A leucine on a helix, with alanines and acidic residues close by, marks this site on a bacterial class I SAM-dependent methyltransferase. The binder set against it was a minibinder of 81 residues. Every structure and every effect on binding described here was computed, and none was measured.

Target sequence: MGDLVGIFSKRGAATADIGCGSGREVAWLNANGFPAEGFDASEGLLAEARSRYPRLSFARAELPDLRGIASGSFDNVLCETVIMHLDPTLIAPSVRRMFELVKPGGVFYLSWRVTAGYDARDAHGRLYAAFDTALVRAELAGAELLLDAEVVSASSGKVIHRIVARQRD

Starting binder sequence: QSIVANLLRTYSSLRRAYPDPDYSKKIILKLIQRQGYNPEQLRKLIDKVDEAIKKAKGDDKKHLKDIRAIAEKALKIKENQ

The two are predicted to dock like this:
């Protein structure tokens, strides 16, 4: 997170964290001068987030529609390691919708764990979709891509695809 | 949101982004196959695409016709398994 703060639009800029879980990233962003709100589909994670961070904003919202969130309303939108858990037919619509939340000139940060070959499921049955990056890139074709790269996590060995896209004016 | 609407939006985005239509069609075929539909479910999908074609115009109609052909291909592959 710290190494990506320089890519975000500016300090004080409003940030949405899509798939915020129990709220760690939202809390870090607020503590570092980026007012942030968290959104997640899991009521249980949101209850935990609200308990841990009672002064911060967390609301229920589900991809792809993200009902109730106004288009063009955030300077930064963050979505980390979420989209590989979606039904693959929802990936492109979800990326499109999240990018639509970004103000002109704002920044969308997106990452997912890369699964090669076939879809996989972990011990708890969670889907890790093996999908073509074209599904994501096609939805961002009108954007300025500031980052589009894969990294191997030194601590876990997992391959993470990271994209940073600027919404055009 | 219906699967047909999601496939249409996805395919339209791919067609705008990539000049080779066969590349975009291959991606859509894989998306349909990953749903795990049996032949009856694929026929129902084709019926839904036909209903959308009746209401569509311009590029949407052209793209839905491509999606219909791809769903037919998925059905034929499934029937041969």
């Amino acid at each position: 997170m710290g190494d990506l703060v320089g890519i975000f639009s500016k300090r004080g800029a409003a940030t949405a964290d899509i798939g915020c879980g129990s709220g760690r990233e939202v809390a870090w962003l607020n503590a570092n001068g980026f007012p942030a709100e968290g959104f997640d589909a899991s009521e249980g994670l949101l209850a935990e987030a609200r308990s841990r961070y009672p002064r911060l904003s967390f609301a229920r919202a589900e991809l792809p529609d993200l009902r109730g969130i106004a288009s063009g309303s955030f300077d930064n939108v963050l979505c980390e390691t979420v989209i590989m858990h979606l039904d693959p037919t929802l990936i492109a619509p979800s990326v499109r919708r999240m990018f639509e939340l970004v103000k002109p000139g704002g920044v969308f940060y997106l990452s997912w764990r890369v699964t090669a070959g076939y879809d996989a499921r972990d011990a708890h049955g969670r889907l890790y979709a093996a999908f073509d990056t074209a599904l994501v890139r096609a939805e961002l074709a009108g954007a300025e891509l500031l980052l589009d790269a894969e990294v191997v996590s030194a601590s876990s060995g997992k391959v993470i695809h990271r994209i940073v896209a600027r919404q055009r004016d | 949101q219906s699967i047909v609407a999601n496939l249409l939006r996805t395919y339209s985005s791919l067609r705008r982004a990539y000049p080779d239509p066969d590349y975009s069609k291959k991606i859509i075929l894989k998306l349909i196959q990953r749903q795990g539909y049996n032949p009856e479910q694929l026929r129902k999908l084709i019926d839904k695409v036909d209903e959308a074609i009746k209401k569509a115009k311009g590029d949407d109609k052209k793209h839905l016709k491509d999606i219909r052909a791809i769903a037919e291909k998925a059905l034929k592959i499934k029937e041969n398994q």

In the starting model, the binder's first helix ran past target residues Thr89, Ala92, Pro93, Ala134, Ala138 and Glu139. Its second helix met that leucine, Leu135, along with the target's Asp87, Pro88, Thr89, Asp119, Ala130, Asp132 and Ala134. Each step put one or two mutations into the parent sequence, meaning the best binder up to that point, and was compared with it.

Step 1 put serine in place of Asn6, a first-helix residue that rested against the target's Pro93. The variant ranked worse, and the parent was kept. Serine only grazed Thr89, Leu90 and Pro93 on the target, so the shorter side chain probably could not reach far enough to pack.

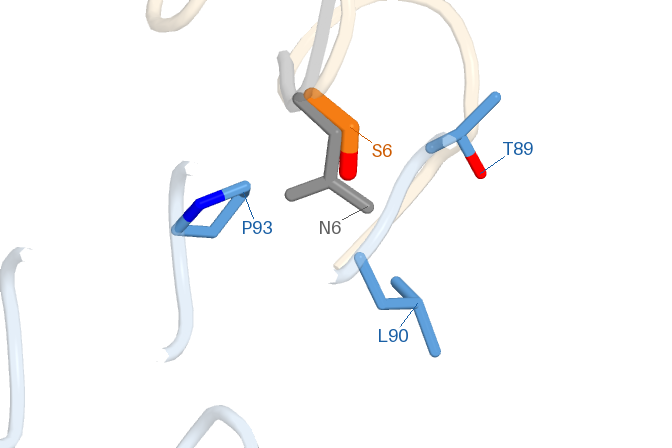
Serine in place of Asn6 near target Thr89, Leu90 and Pro93, with the old side chain gray, the new one orange and target residues blue. Here and below, any dashes link polar atoms that lie close in one sampled model; some don't hold up in repeat predictions, and the text doesn't count them.

Step 2 tried leucine in place of Ile27, which lay on the second helix against target Asp132 and Leu135. The ranking was essentially unchanged, and isoleucine stayed. The new leucine touched only Asp132, while the binder's Leu14 picked up Leu135. One aliphatic side chain may have covered for another.

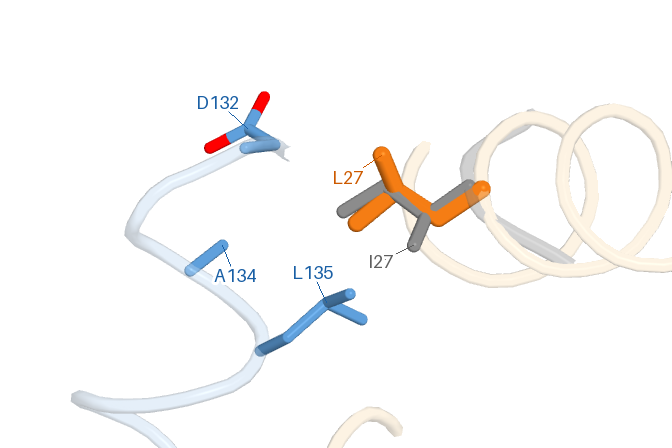
Leucine in place of Ile27, with target Asp132, Ala134 and Leu135.

In step 3, alanine went in place of Leu7, a first-helix residue that only brushed the target's Thr89. This was predicted to weaken binding greatly, and no reliable bound arrangement emerged. So faint a contact does not explain the loss. Leu7 may instead have supported the packing of the binder's own helices.

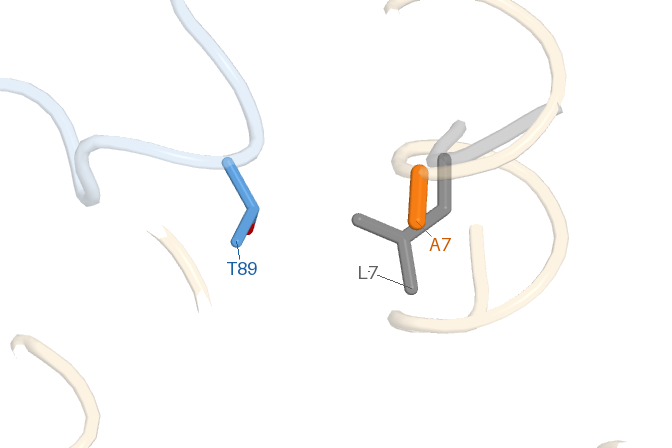
Alanine in place of Leu7, with target Thr89.

Step 4 combined tyrosine in place of Arg9 with arginine in place of Tyr23. On the first helix, Arg9 had scarcely reached target Arg96 and Glu139. On the second, Tyr23 had hydrogen-bonded to target Asp132 and leaned on Ala134. The pair ranked better and became the parent sequence.

Tyr9 lay across the target's Ala92, Pro93, Arg96 and Glu139 and hydrogen-bonded to that glutamate. Arg23 formed a salt bridge with Asp132, and the binder's Asn6 lost its contact with Pro93. A broad ring on a barely used surface and a positive charge beside a carboxylate were both plausible gains, but neither mutation was tried alone.

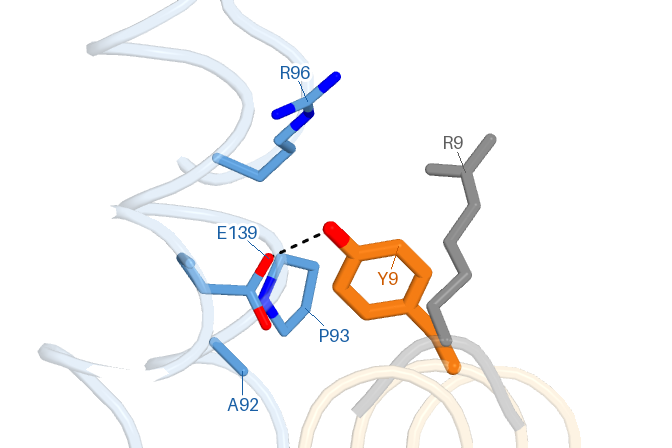
Tyrosine in place of Arg9, with target Ala92, Pro93, Arg96 and Glu139.

Step 5 set phenylalanine in place of Ser13 and glycine in place of Ala17, both on the first helix. The serine had hydrogen-bonded to target Glu139, and the alanine had sat against Ala138. Together the mutations were expected to hurt badly, and the model could not place the binder with confidence. A bulky ring might have crowded the target, and glycine might have loosened the helix; this step could not separate the two.

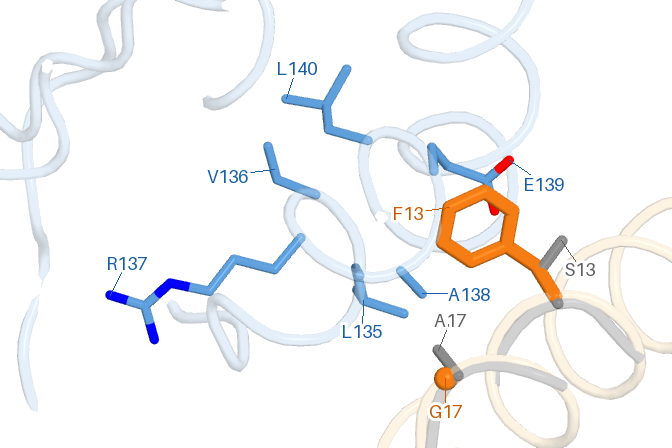
Phenylalanine in place of Ser13 and glycine in place of Ala17, overlaid on the parent's pose beside target Leu135 through Leu140.

Step 6 placed alanine where the second helix had Leu31, which touched both Pro88 and Leu135 of the target. It ranked far worse. Alanine made only glancing contact with Pro88 and Thr89, and new packing of the binder's Leu7 on Thr89 did not make up for it. A methyl group was apparently too small to span the two nonpolar target residues.

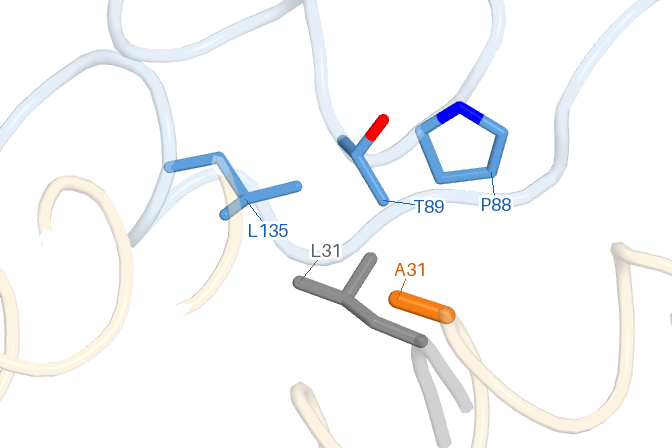
Alanine in place of Leu31, with target Pro88, Thr89 and Leu135.

For step 7, arginine stood in place of Leu14, whose side chain extended from the first helix onto target Ala134. The prediction was for much weaker binding, with no dependable model of the complex. A long, charged side chain likely suited this nonpolar patch poorly.

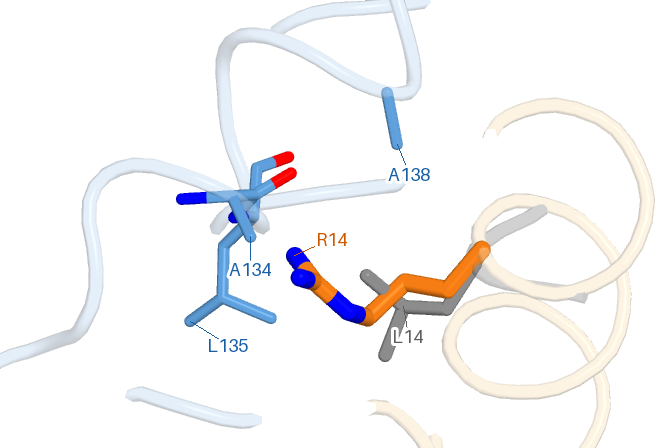
Arginine in place of Leu14, overlaid on the parent's pose with target Ala134, Leu135 and Ala138.

Step 8 returned to that contact with target Ala134, using alanine in place of Leu14. This variant also ranked far worse and had no trustworthy placement. Since alanine brought no charge, the two results suggested a need for leucine's nonpolar bulk, whether against the target or within the binder.

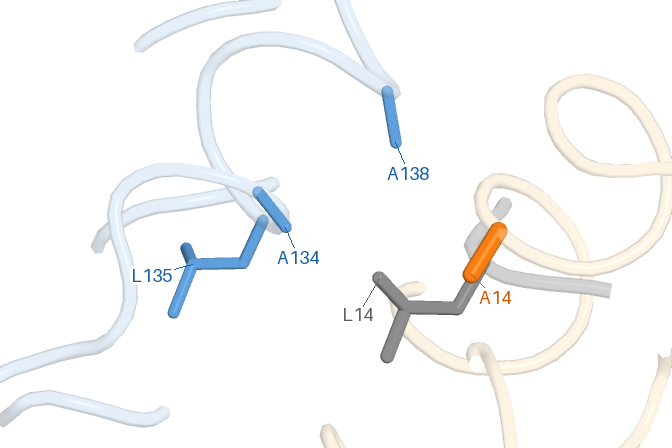
Alanine in place of Leu14, with target Ala134, Leu135 and Ala138.

Step 9 introduced glutamine in place of Arg34 on the second helix. The arginine had touched target Pro88, formed a salt bridge with Asp119 and hydrogen-bonded to the backbone of Ala130. The mutation was predicted to strengthen binding greatly and was carried forward.

Gln34 kept the Pro88 contact and the bond to Ala130, and it both packed against and hydrogen-bonded to Asp119. The binder's Lys30, one turn away, gained hydrogen bonds to the backbone of target Gly117 and Ala130. The shorter, neutral amide may have given the lysine room and spared it a neighboring positive charge. Giving up a salt bridge thus went with a wider network of hydrogen bonds.

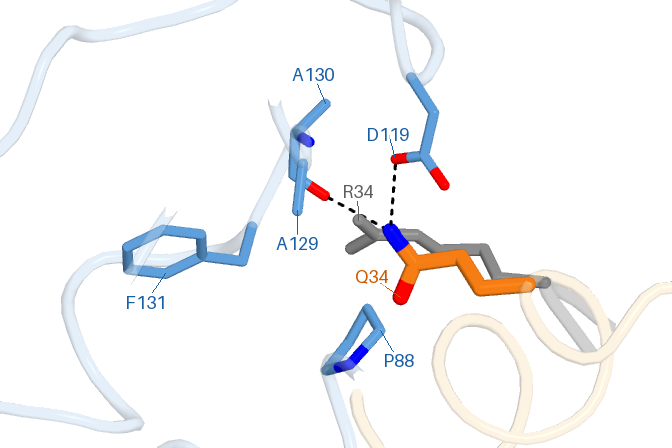
Glutamine in place of Arg34, with target Pro88, Asp119, Ala129, Ala130 and Phe131.

Step 10 paired serine in place of Ala17, which rested on target Ala138, with tyrosine in place of Gln34, which bonded to target Asp119 and Ala130. The result ranked far below the parent. Ser17 still touched Ala138. Tyr34 packed against target Asp87, Pro88, Asp119 and Leu127, and the binder's Leu31 reached Thr89. However, both of glutamine's hydrogen bonds were gone, as was the bond from Lys30 to target Gly117. Extra packing seemed a poor exchange for that network, though the serine may have shared the blame.

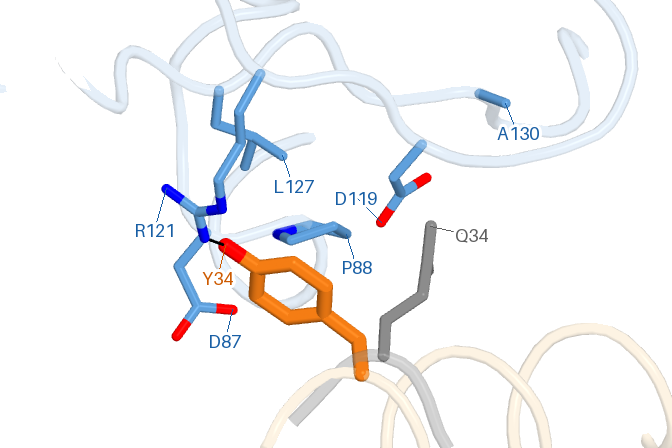
Tyrosine in place of Gln34, with target Asp87, Pro88, Asp119, Arg121, Leu127 and Ala130.

Step 11 brought aspartate in place of Asn6, by then lying against target Thr89, and arginine in place of Gln35, a second-helix residue hydrogen-bonded to target Asp87. The combination was expected to hurt considerably. Asp6 hardly met Thr89 and Leu90, whereas Arg35 made a salt bridge with Asp87 and both bonded to and packed on Thr89. Those favorable-looking contacts did not account for the drop. Lost packing at position 6 may have contributed, but the cost could not be assigned to either mutation.

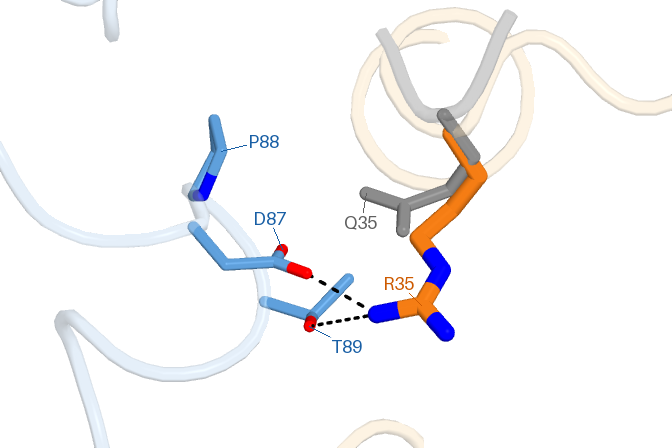
Arginine in place of Gln35, with target Asp87, Pro88 and Thr89.

Step 12 used proline in place of Gln34 and glutamate in place of Gln35. Between them, the glutamines had hydrogen-bonded to the target's Asp119, Ala130 backbone and Asp87. The variant ranked much worse, and its position on the target was left uncertain. Proline could have distorted the helix while removing the amide's bonds, and glutamate could have repelled Asp87. Either or both might have been responsible.

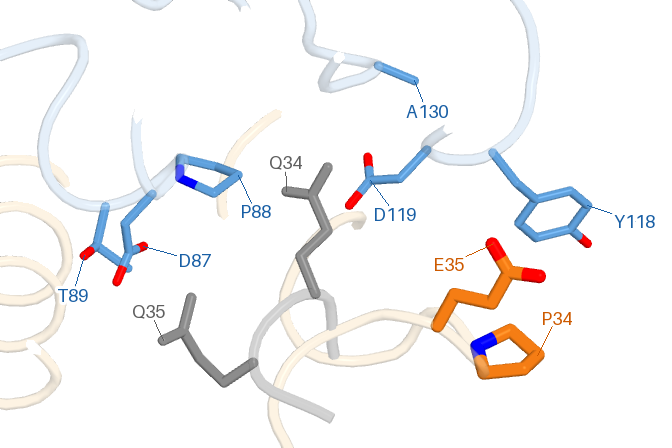
Proline in place of Gln34 and glutamate in place of Gln35, overlaid on the parent's pose with target Asp87, Pro88, Thr89, Tyr118, Asp119 and Ala130.

Step 13 tested phenylalanine in place of Ser13 by itself, at the hydrogen bond to target Glu139. Predicted binding weakened sharply, again without a convincing complex. This mutation was therefore damaging without the glycine of step 5. The ring could not supply the hydroxyl's bond and was probably too large for the space.

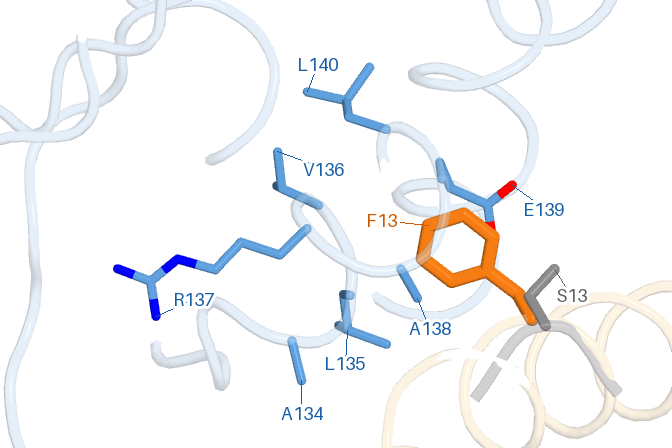
Phenylalanine in place of Ser13, overlaid on the parent's pose beside target Ala134 through Leu140.

In step 14, proline went in place of Ser13, the same partner of target Glu139. It too ranked far worse. Pro13 packed on target Ala138 and Glu139 but made no hydrogen bond, and the binder's Tyr9 lost Ala92 and both its packing and its bond to Glu139. New contacts from the Tyr9 backbone to target Arg96, from Leu14 to Ala138 and from Gln35 to Thr89 did not compensate. Both replacements for serine lacked its hydroxyl, and proline may also have bent the helix.

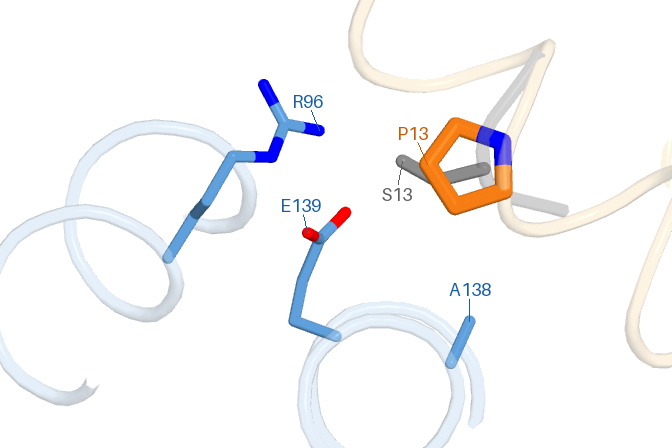
Proline in place of Ser13, with target Arg96, Ala138 and Glu139.

Step 15 put phenylalanine in place of Ile27, which sat against target Asp132 and Leu135. This was expected to hurt severely, and no credible docking was found. Given that leucine had been tolerated, the space seemed to accept a medium aliphatic side chain but not a larger, rigid ring.

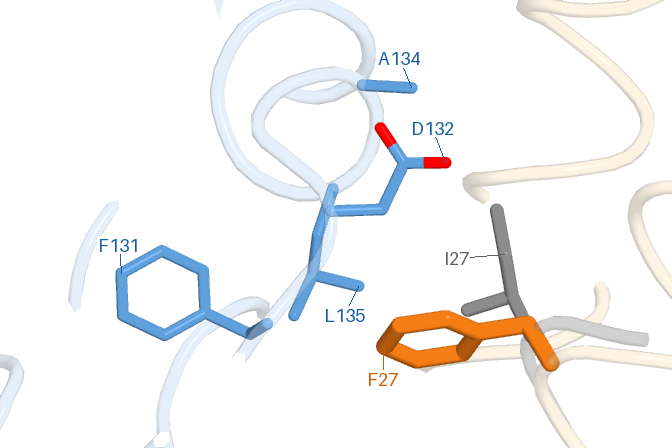
Phenylalanine in place of Ile27, overlaid on the parent's pose with target Phe131, Asp132, Ala134 and Leu135.

Step 16 tried asparagine in place of Tyr18, a loop residue leaning on target Ala134. It ranked about level with the parent, which was retained. Asn18 only skimmed Ala134, while the binder's Leu14 gained contact with target Leu135 and Lys30 with Ala130. The ring's contribution was apparently small or easily replaced.

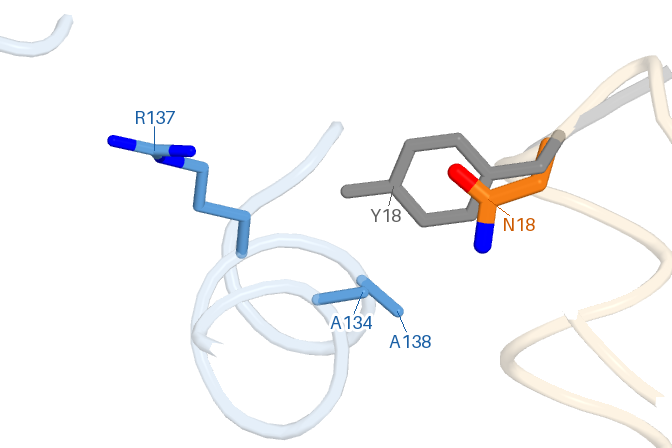
Asparagine in place of Tyr18, with target Ala134, Arg137 and Ala138.

The best design was the one from step 9, carrying tyrosine in place of Arg9, arginine in place of Tyr23 and glutamine in place of Arg34. It ranked far better than the start, and its interface was modelled with confidence.

Final binder sequence: QSIVANLLYTYSSLRRAYPDPDRSKKIILKLIQQQGYNPEQLRKLIDKVDEAIKKAKGDDKKHLKDIRAIAEKALKIKENQ

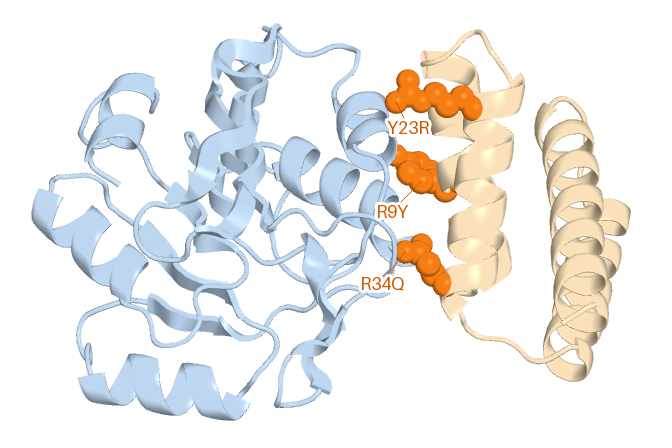
The whole final complex, with the target pale blue, the binder pale orange and side chains that differ from the start as orange spheres.

Against this target, the predictions favored a center of medium aliphatic side chains: Leu14 on the target's Ala134, Leu31 across Pro88 and Leu135, and isoleucine or leucine at binder position 27. Leu7 also mattered despite its slight contact, while the ring of Tyr18 was dispensable.

Around that center, they favored hydrogen-bond donors matched to the target's acids and loop backbone. The clearest gain was Gln34, bonding to target Asp119 and Ala130 while the binder's Lys30 reached Gly117 and Ala130. Small, polar Ser13 suited target Glu139, and asparagine served better than serine at binder position 6. Tyr9, near target Pro93 and Glu139, and Arg23, at target Asp132, were supported only as a pair. Ala17 and Gln35 were retained but never varied alone.

The predictions argued against shrinking the leucines at 7, 14 or 31, placing arginine at 14, fitting phenylalanine at 13 or 27, and putting proline into the contacting helices. They also cautioned against answering every target aspartate with arginine, since at Asp119 a neutral glutamine ranked far better.